Engineer: The target is a YgiT-type zinc finger from Thermodesulfatator indicus: MKLTCPLCGGQMSERKIDYEFRKKDKYIVVKNVPAFVCVECGEQYFEPEVVEKILNSDIEKEGRRVTCLEEVEVNYAAL
The starting binder is a nanobody, numbered sequentially along its chain: QVQLVESGGGLVQSGDSLRLSCTASGRILYFFEVGWYRQAPGKRRELVADISLLGKTNYADSVKGRFTISRDNTKDTVYLQMNSLKPEDTAVYYCNAENPLSGRDYWGKGTQVTVSS

The predicted pose of the binder on its target:
């Protein structure tokens, strides 16, 4: 049985998504996260077990460092 | 859009109990961390208690032992049982629901709790 989006009432689709966040000096990507994603508004929802795994896991121990992102800073006044 | 409705507030005497309820207009609680906050006149809004998606609870020191937060996902409701109320508990109490990974949160309009001596 499919769930209805709490935000907009739209139908939700089960998908795997990449969840991205910053922690200290690192940009972390958790790949293939099971999620419910609203087909209308795009809001993503996660079951409690998924949330626990992401928030309570030792990501540095289980992860692999990659060097594919750069950060560019520019002051608005210089544009 | 998610709407949170608080209820159960009122005027009571010191030592009394009240139970606050926070009910969502959707099926909000399964995916959300829920917290109760309060704001007294002239003070900042402060966390009173929260409960995770897995039922882990956390309490402000000022309410430990007197207040109990719980959730009932079958009723889409989070409760705050407030025992041994004191005048310093007088405040507007707000419910907050947060999607723990996206960080998007939602607030109710609040319910007034007034404790007379």
């Amino acid at each position: 049985m499919k769930l209805t989006c709490p935000l907009c009432g739209g139908q939700m689709s089960e998908r795997k998504i990449d969840y991205e966040f910053r922690k200290k000096d690192k940009y972390i990507v958790v790949k293939n996260v099971p999620a419910f994603v609203c087909v209308e508004c795009g809001e993503q929802y996660f079951e409690p077990e998924v949330v626990e795994k992401i928030l309570n896991s030792d990501i540095e121990k289980e992860g692999r460092r990659v060097t594919c992102l750069e950060e560019v800073e520019v002051n608005y006044a210089a544009l | 859009q998610v709407q949170l409705v608080e209820s159960g507030g009122g005027l009571v005497q010191s030592g009394d109990s009240l139970r606050l309820s926070c009910t969502a207009s959707g099926r909000i609680l399964y995916f959300f961390e829920v917290g109760w906050y309060r704001q007294a006149p002239g003070k900042r809004r402060e966390l009173v208690a929260d409960i995770s998606l897995l039922g882990k609870t956390n309490y402000a020191d000022s309410v430990k032992g007197r207040f109990t937060i719980s959730r009932d996902n079958t009723k889409d409701t989070v409760y705050l049982q407030m025992n041994s109320l004191k005048p310093e508990d007088t405040a507007v109490y707000y419910c907050n629901a947060e999607n723990p990974l996206s960080g998007r949160d939602y607030w109710g309009k609040g319910t007034q709790v007034t404790v007379s001596s």
How does it sit?

Analyst: The structures are models, so every effect on binding is a prediction. The binder's CDR1 lies on target L3, P6 and Y45, and CDR2 meets the helix beginning around P48. CDR3 reaches target Y19, E43 and Q44, while the binder's N-terminus touches P6 and L7.

Engineer: The first trial is N99H. This CDR3 asparagine hydrogen-bonds to the backbone of target Q44. What happens?

Analyst: Predicted affinity decreases, and the complex has no reliable pose. A bulkier ring may be unable to reproduce the amide's hydrogen bond.

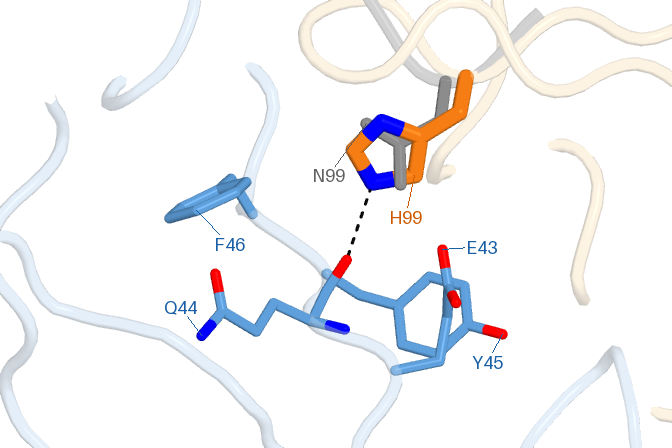
N99H near target E43, Q44, Y45 and F46, with the old side chain gray, the new one orange and target residues blue. Dashes in these pictures mark polar contacts in a single prediction; the description keeps to bonds found in a majority of the models.

Engineer: What about L101D/R104P, in CDR3? L101 bonds to target Y19 through its backbone and lies against Y19, F46, V51, I54 and L55. R104 forms a salt bridge with target E43.

Analyst: The predicted effect is strongly negative, with placement uncertain. Aspartate would bring charge into a hydrophobic patch, while proline removes the salt bridge and restricts the loop. Either could be responsible.

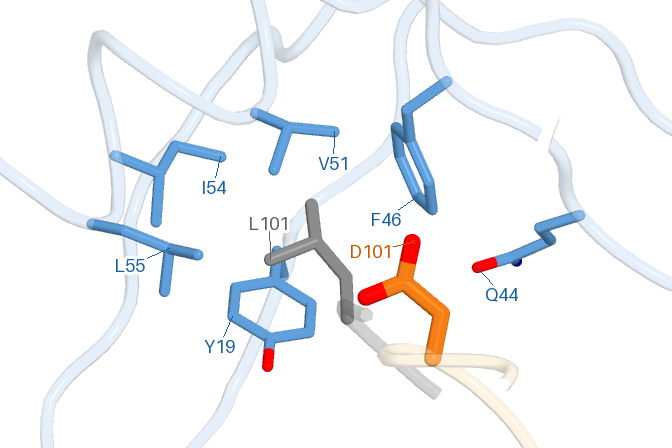
L101D overlaid on the earlier pose, near target Y19, F46, V51, I54 and L55.

Engineer: In CDR1, Y30 hydrogen-bonds to target E47 and rests on P48. How does Y30V fare?

Analyst: Predicted affinity is essentially unchanged. Valine keeps the P48 contact without the hydrogen bond, suggesting that bond contributes little. Binder R27 picks up target M1, and F31 trades target M12 for E47.

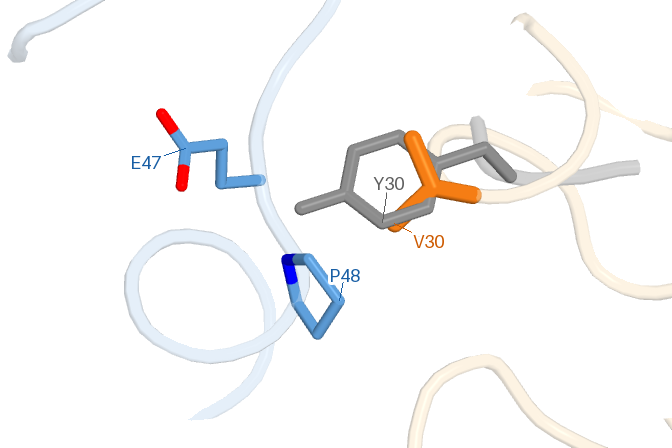
Y30V beside target E47 and P48.

Engineer: And N99G, removing the side chain at the Q44 backbone contact?

Analyst: The predicted effect is negative, and no dependable pose emerges. Since histidine also does worse, asparagine's particular shape and bonding probably matter. Glycine may loosen the loop too.

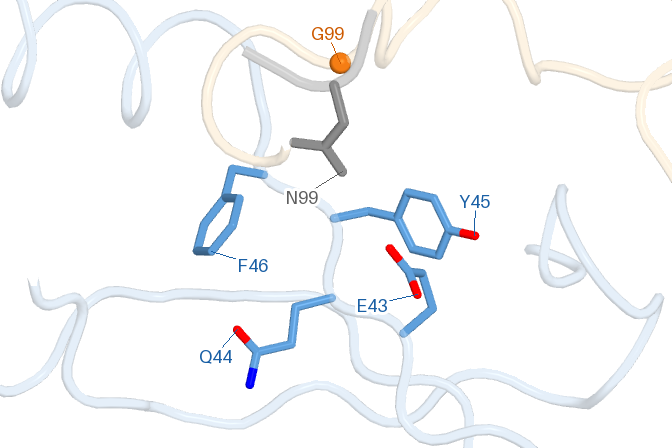
N99G near target E43, Q44, Y45 and F46.

Engineer: F31, in CDR1, nestles among target L3, M12, F36, Y45 and F46. What does F31H do?

Analyst: Predicted affinity decreases sharply, leaving the binding arrangement unresolved. Histidine is also a ring, but smaller and more polar, which likely suits this hydrophobic pocket poorly.

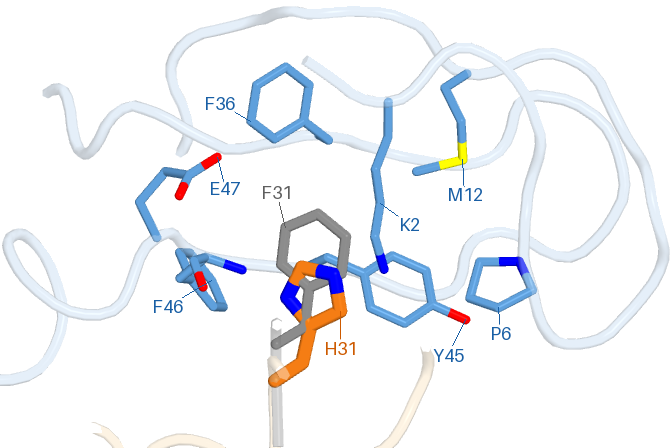
F31H among target P6, M12, F36, Y45 and F46.

Engineer: Take F31K/F32E. F31 occupies that pocket, and its neighbor F32 covers target P6 and Y45.

Analyst: The predicted effect is heavily negative, again without a trustworthy pose. Burying charges against nonpolar surface is probably costly, though their separate contributions are unknown.

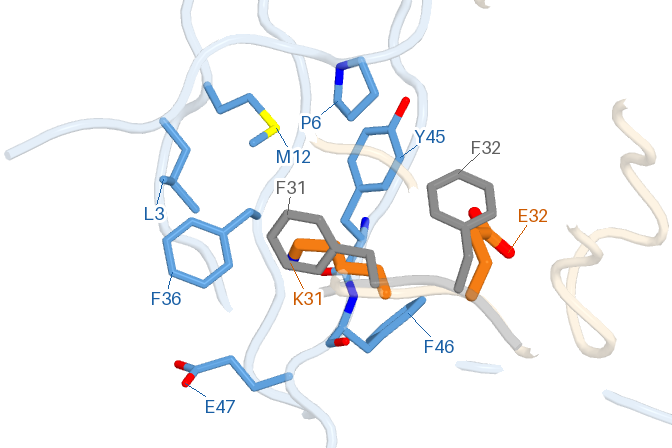
F31K/F32E overlaid on the earlier pose, near target L3, P6, F36 and Y45.

Engineer: What of N99P/L101V, changing the residues at the target's Q44 backbone and Y19/F46 patch?

Analyst: There is a large decrease in predicted affinity, and the binder cannot be placed with confidence. Proline lacks asparagine's amide, and valine has less reach than leucine. Both could weaken CDR3's hold.

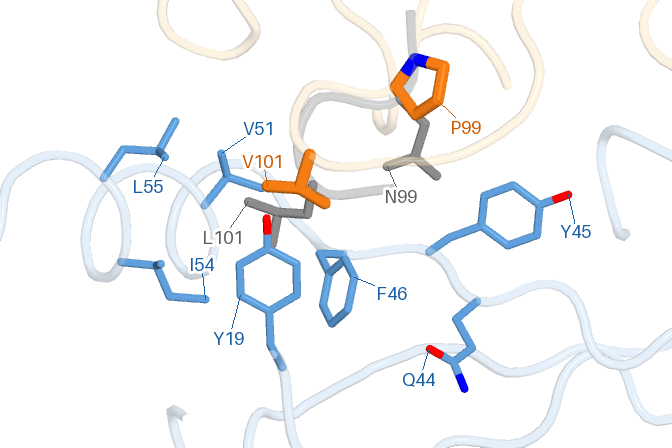
N99P/L101V near target Y19, Q44, F46 and V51.

Engineer: Y30W puts a larger ring where tyrosine meets target E47 and P48. Does that matter?

Analyst: The predicted effect is neutral. Tryptophan leans on both residues without the hydrogen bond, and binder F31 loses target M12. With valine equally tolerated, size seems unimportant here. The starting design remains the parent sequence.

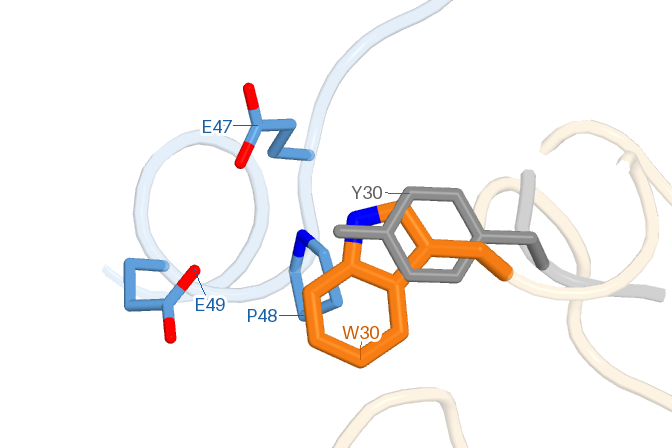
Y30W beside target E47, P48 and E49.

Engineer: Next comes Y30R/L53T. Y30 has its E47 and P48 contacts, and L53, in CDR2, touches target P48 and V51.

Analyst: Predicted affinity increases, and this becomes the parent sequence. R30 forms a salt bridge with target E47, while T53 retains P48 but not V51. Binder F31 exchanges M12 for E47. Charge pairing is a plausible explanation, but neither substitution is tested alone.

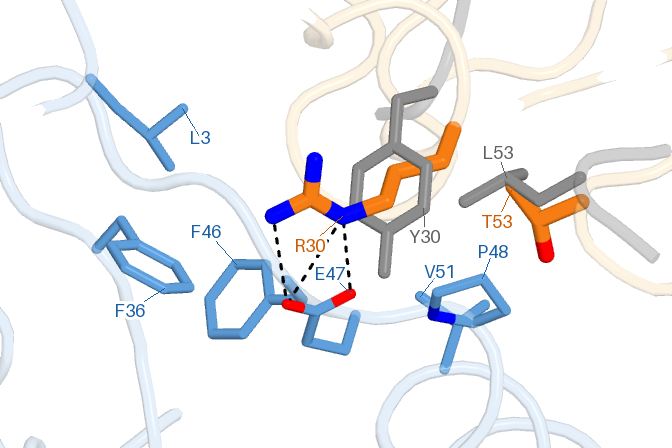
Y30R/L53T near target F46, E47, P48 and V51.

Engineer: From there, how about R30Y/F32L? R30 pairs with target E47, and F32 lies over P6 and Y45.

Analyst: The predicted effect is strongly negative. Y30 hydrogen-bonds to E47 and touches P48, but the salt bridge is gone, and L32 only grazes P6 and Y45. Both the lost charge and the lost ring may contribute.

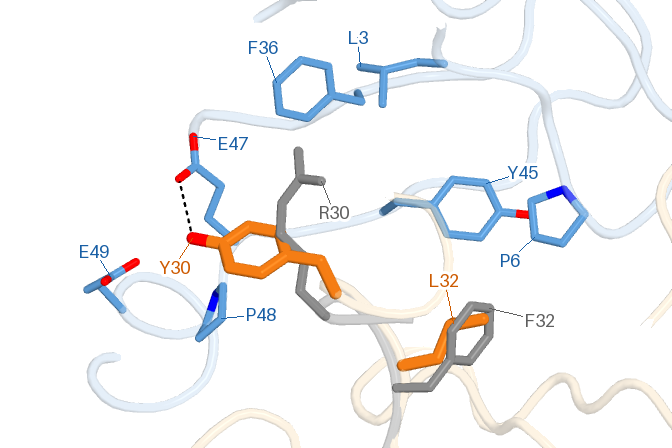
R30Y/F32L near target P6, Y45, E47 and P48.

Engineer: I28, in CDR1, contacts target P6. What follows from I28Y?

Analyst: Predicted affinity decreases. Yet tyrosine touches target L3, T4 and P6, and hydrogen-bonds to T4, including its backbone. The contacts don't explain the loss; a more extensive interface is not automatically a better one.

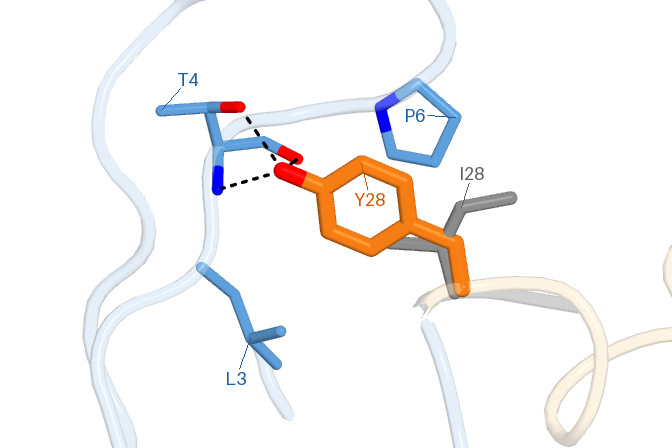
I28Y beside target L3, T4 and P6.

Engineer: Now L101Y. In this parent, the leucine has its backbone bond to target Y19 and touches Y19, F46, I54 and L55.

Analyst: The predicted effect is positive, so Y101 joins R30 and T53 in the parent sequence. Tyrosine sits against Y19 and F46 and hydrogen-bonds to the backbone of target E20, giving up the Y19 bond, I54 and L55. Binder R30 gains target P48, while T53 largely loses it and P100 leaves V51. Aromatic packing with a polar anchor apparently outweighs those losses.

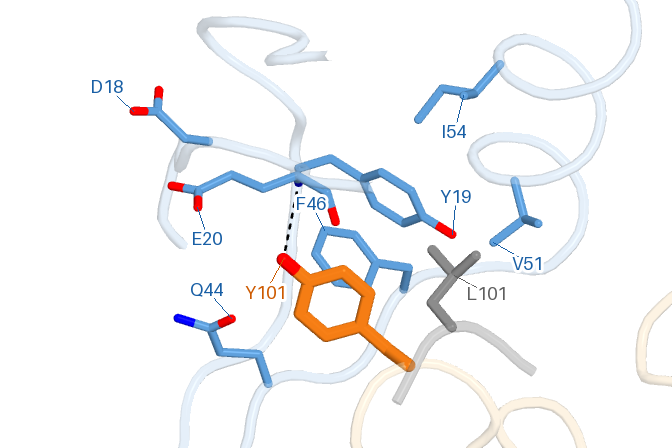
L101Y near target Y19, E20, F46 and I54.

Engineer: T53 now only brushes target P48. What does T53I give?

Analyst: Predicted affinity stays about level. Isoleucine reaches target V51, but that hydrophobic contact seems to add little. The parent keeps threonine.

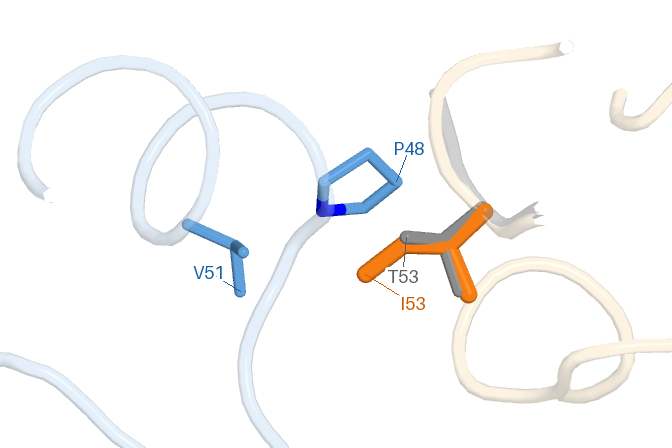
T53I beside target P48 and V51.

Engineer: And T53R/D105L? T53 skims target P48, and D105, in CDR3, has marginal contact with L7.

Analyst: Predicted affinity decreases steeply. R53 meets V51, L105 finds no lasting target partner, and binder Y101 loses its bond to the E20 backbone. A charge beside the nonpolar helix face or a shifted CDR3 could be the cause.

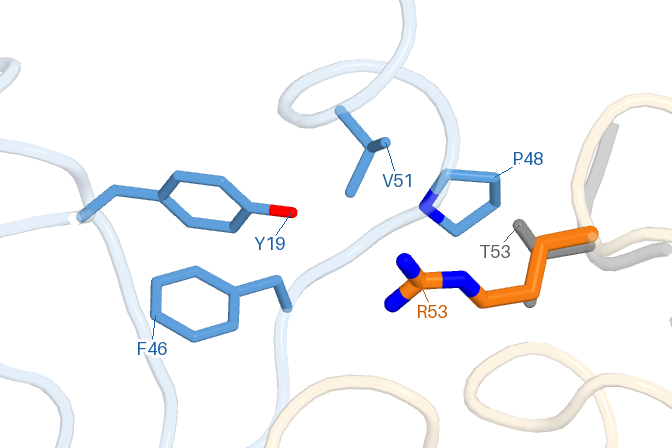
T53R near target Y19, F46, P48 and V51.

Engineer: Consider R27M/T53A. R27, in CDR1, is at the fringe of target L3, as T53 is of P48.

Analyst: The predicted effect is negative by a wide margin. M27 touches target P6, and A53 still hardly reaches P48. Such small contact changes don't account for the drop, and neither substitution can be singled out.

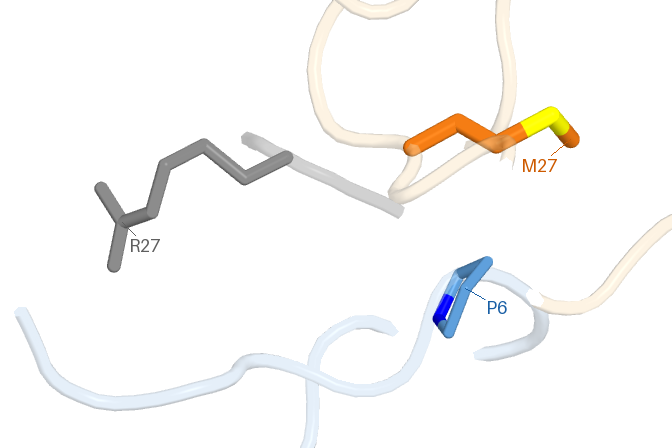
R27M beside target P6, with the old binder overlaid on the new pose.

Engineer: R104 rests on target L7 and E43, with a salt bridge to the latter. How does R104N compare?

Analyst: Predicted affinity holds roughly steady, and the parent is retained. Asparagine keeps both contacts and hydrogen-bonds to E43, although binder V2 loses its backbone bond to target P6. A neutral polar partner appears sufficient here.

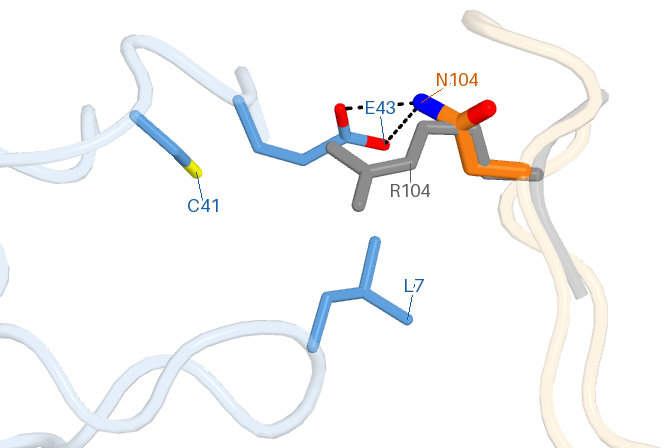
R104N near target L7, C41 and E43.

Engineer: What about Y101L/S102G? Y101 engages target Y19, F46 and the E20 backbone, while S102 hydrogen-bonds to E43.

Analyst: The predicted effect is negative. Leucine restores the Y19 bond and contacts with Y19, F46, V51, I54 and L55. Binder T53 and P100 regain P48 and V51, and Y106 bonds to the L7 backbone. However, G102 has no stable contact, and target E43 also loses its hydrogen bond from binder N99 and salt bridge from R104. Leucine already ranks below tyrosine, so glycine's share is uncertain.

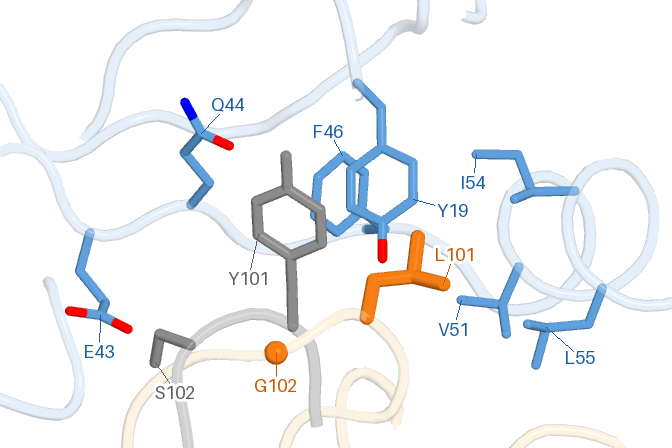
Y101L/S102G near target Y19, E43, F46, V51, I54 and L55.

Engineer: Which design is best overall?

Analyst: The one carrying Y30R/L53T/L101Y. Its predicted affinity is much higher than the start's, with moderate confidence in the modeled interface.
Its sequence is: QVQLVESGGGLVQSGDSLRLSCTASGRILRFFEVGWYRQAPGKRRELVADISTLGKTNYADSVKGRFTISRDNTKDTVYLQMNSLKPEDTAVYYCNAENPYSGRDYWGKGTQVTVSS

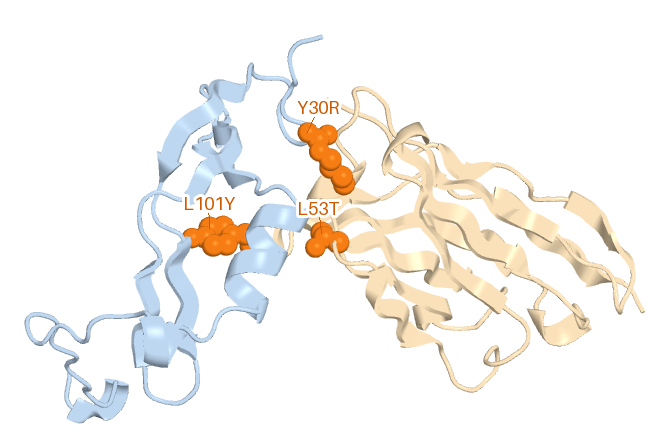
The final complex, with the target pale blue, the binder pale orange and side chains differing from the start as orange spheres.

Engineer: So what does this target want from a binder?

Analyst: The predictions favor aromatic side chains on its hydrophobic patches: binder F31 in the pocket around L3, F36, Y45 and F46, probably F32 over P6 and Y45, and Y101 against Y19 and F46, bonded to the E20 backbone. They favor N99 at the Q44 backbone and polar partners for E43, with arginine or asparagine serving at binder position 104. Arginine at 30, facing target E47, is favored together with threonine at 53, where isoleucine does about as well.

They argue against histidine at binder position 31, histidine or glycine at 99, and tyrosine at 28. Evidence from paired substitutions also cautions against charges on the hydrophobic patches, prolines at 99 or 104, and assuming that lightly contacting residues are free to change.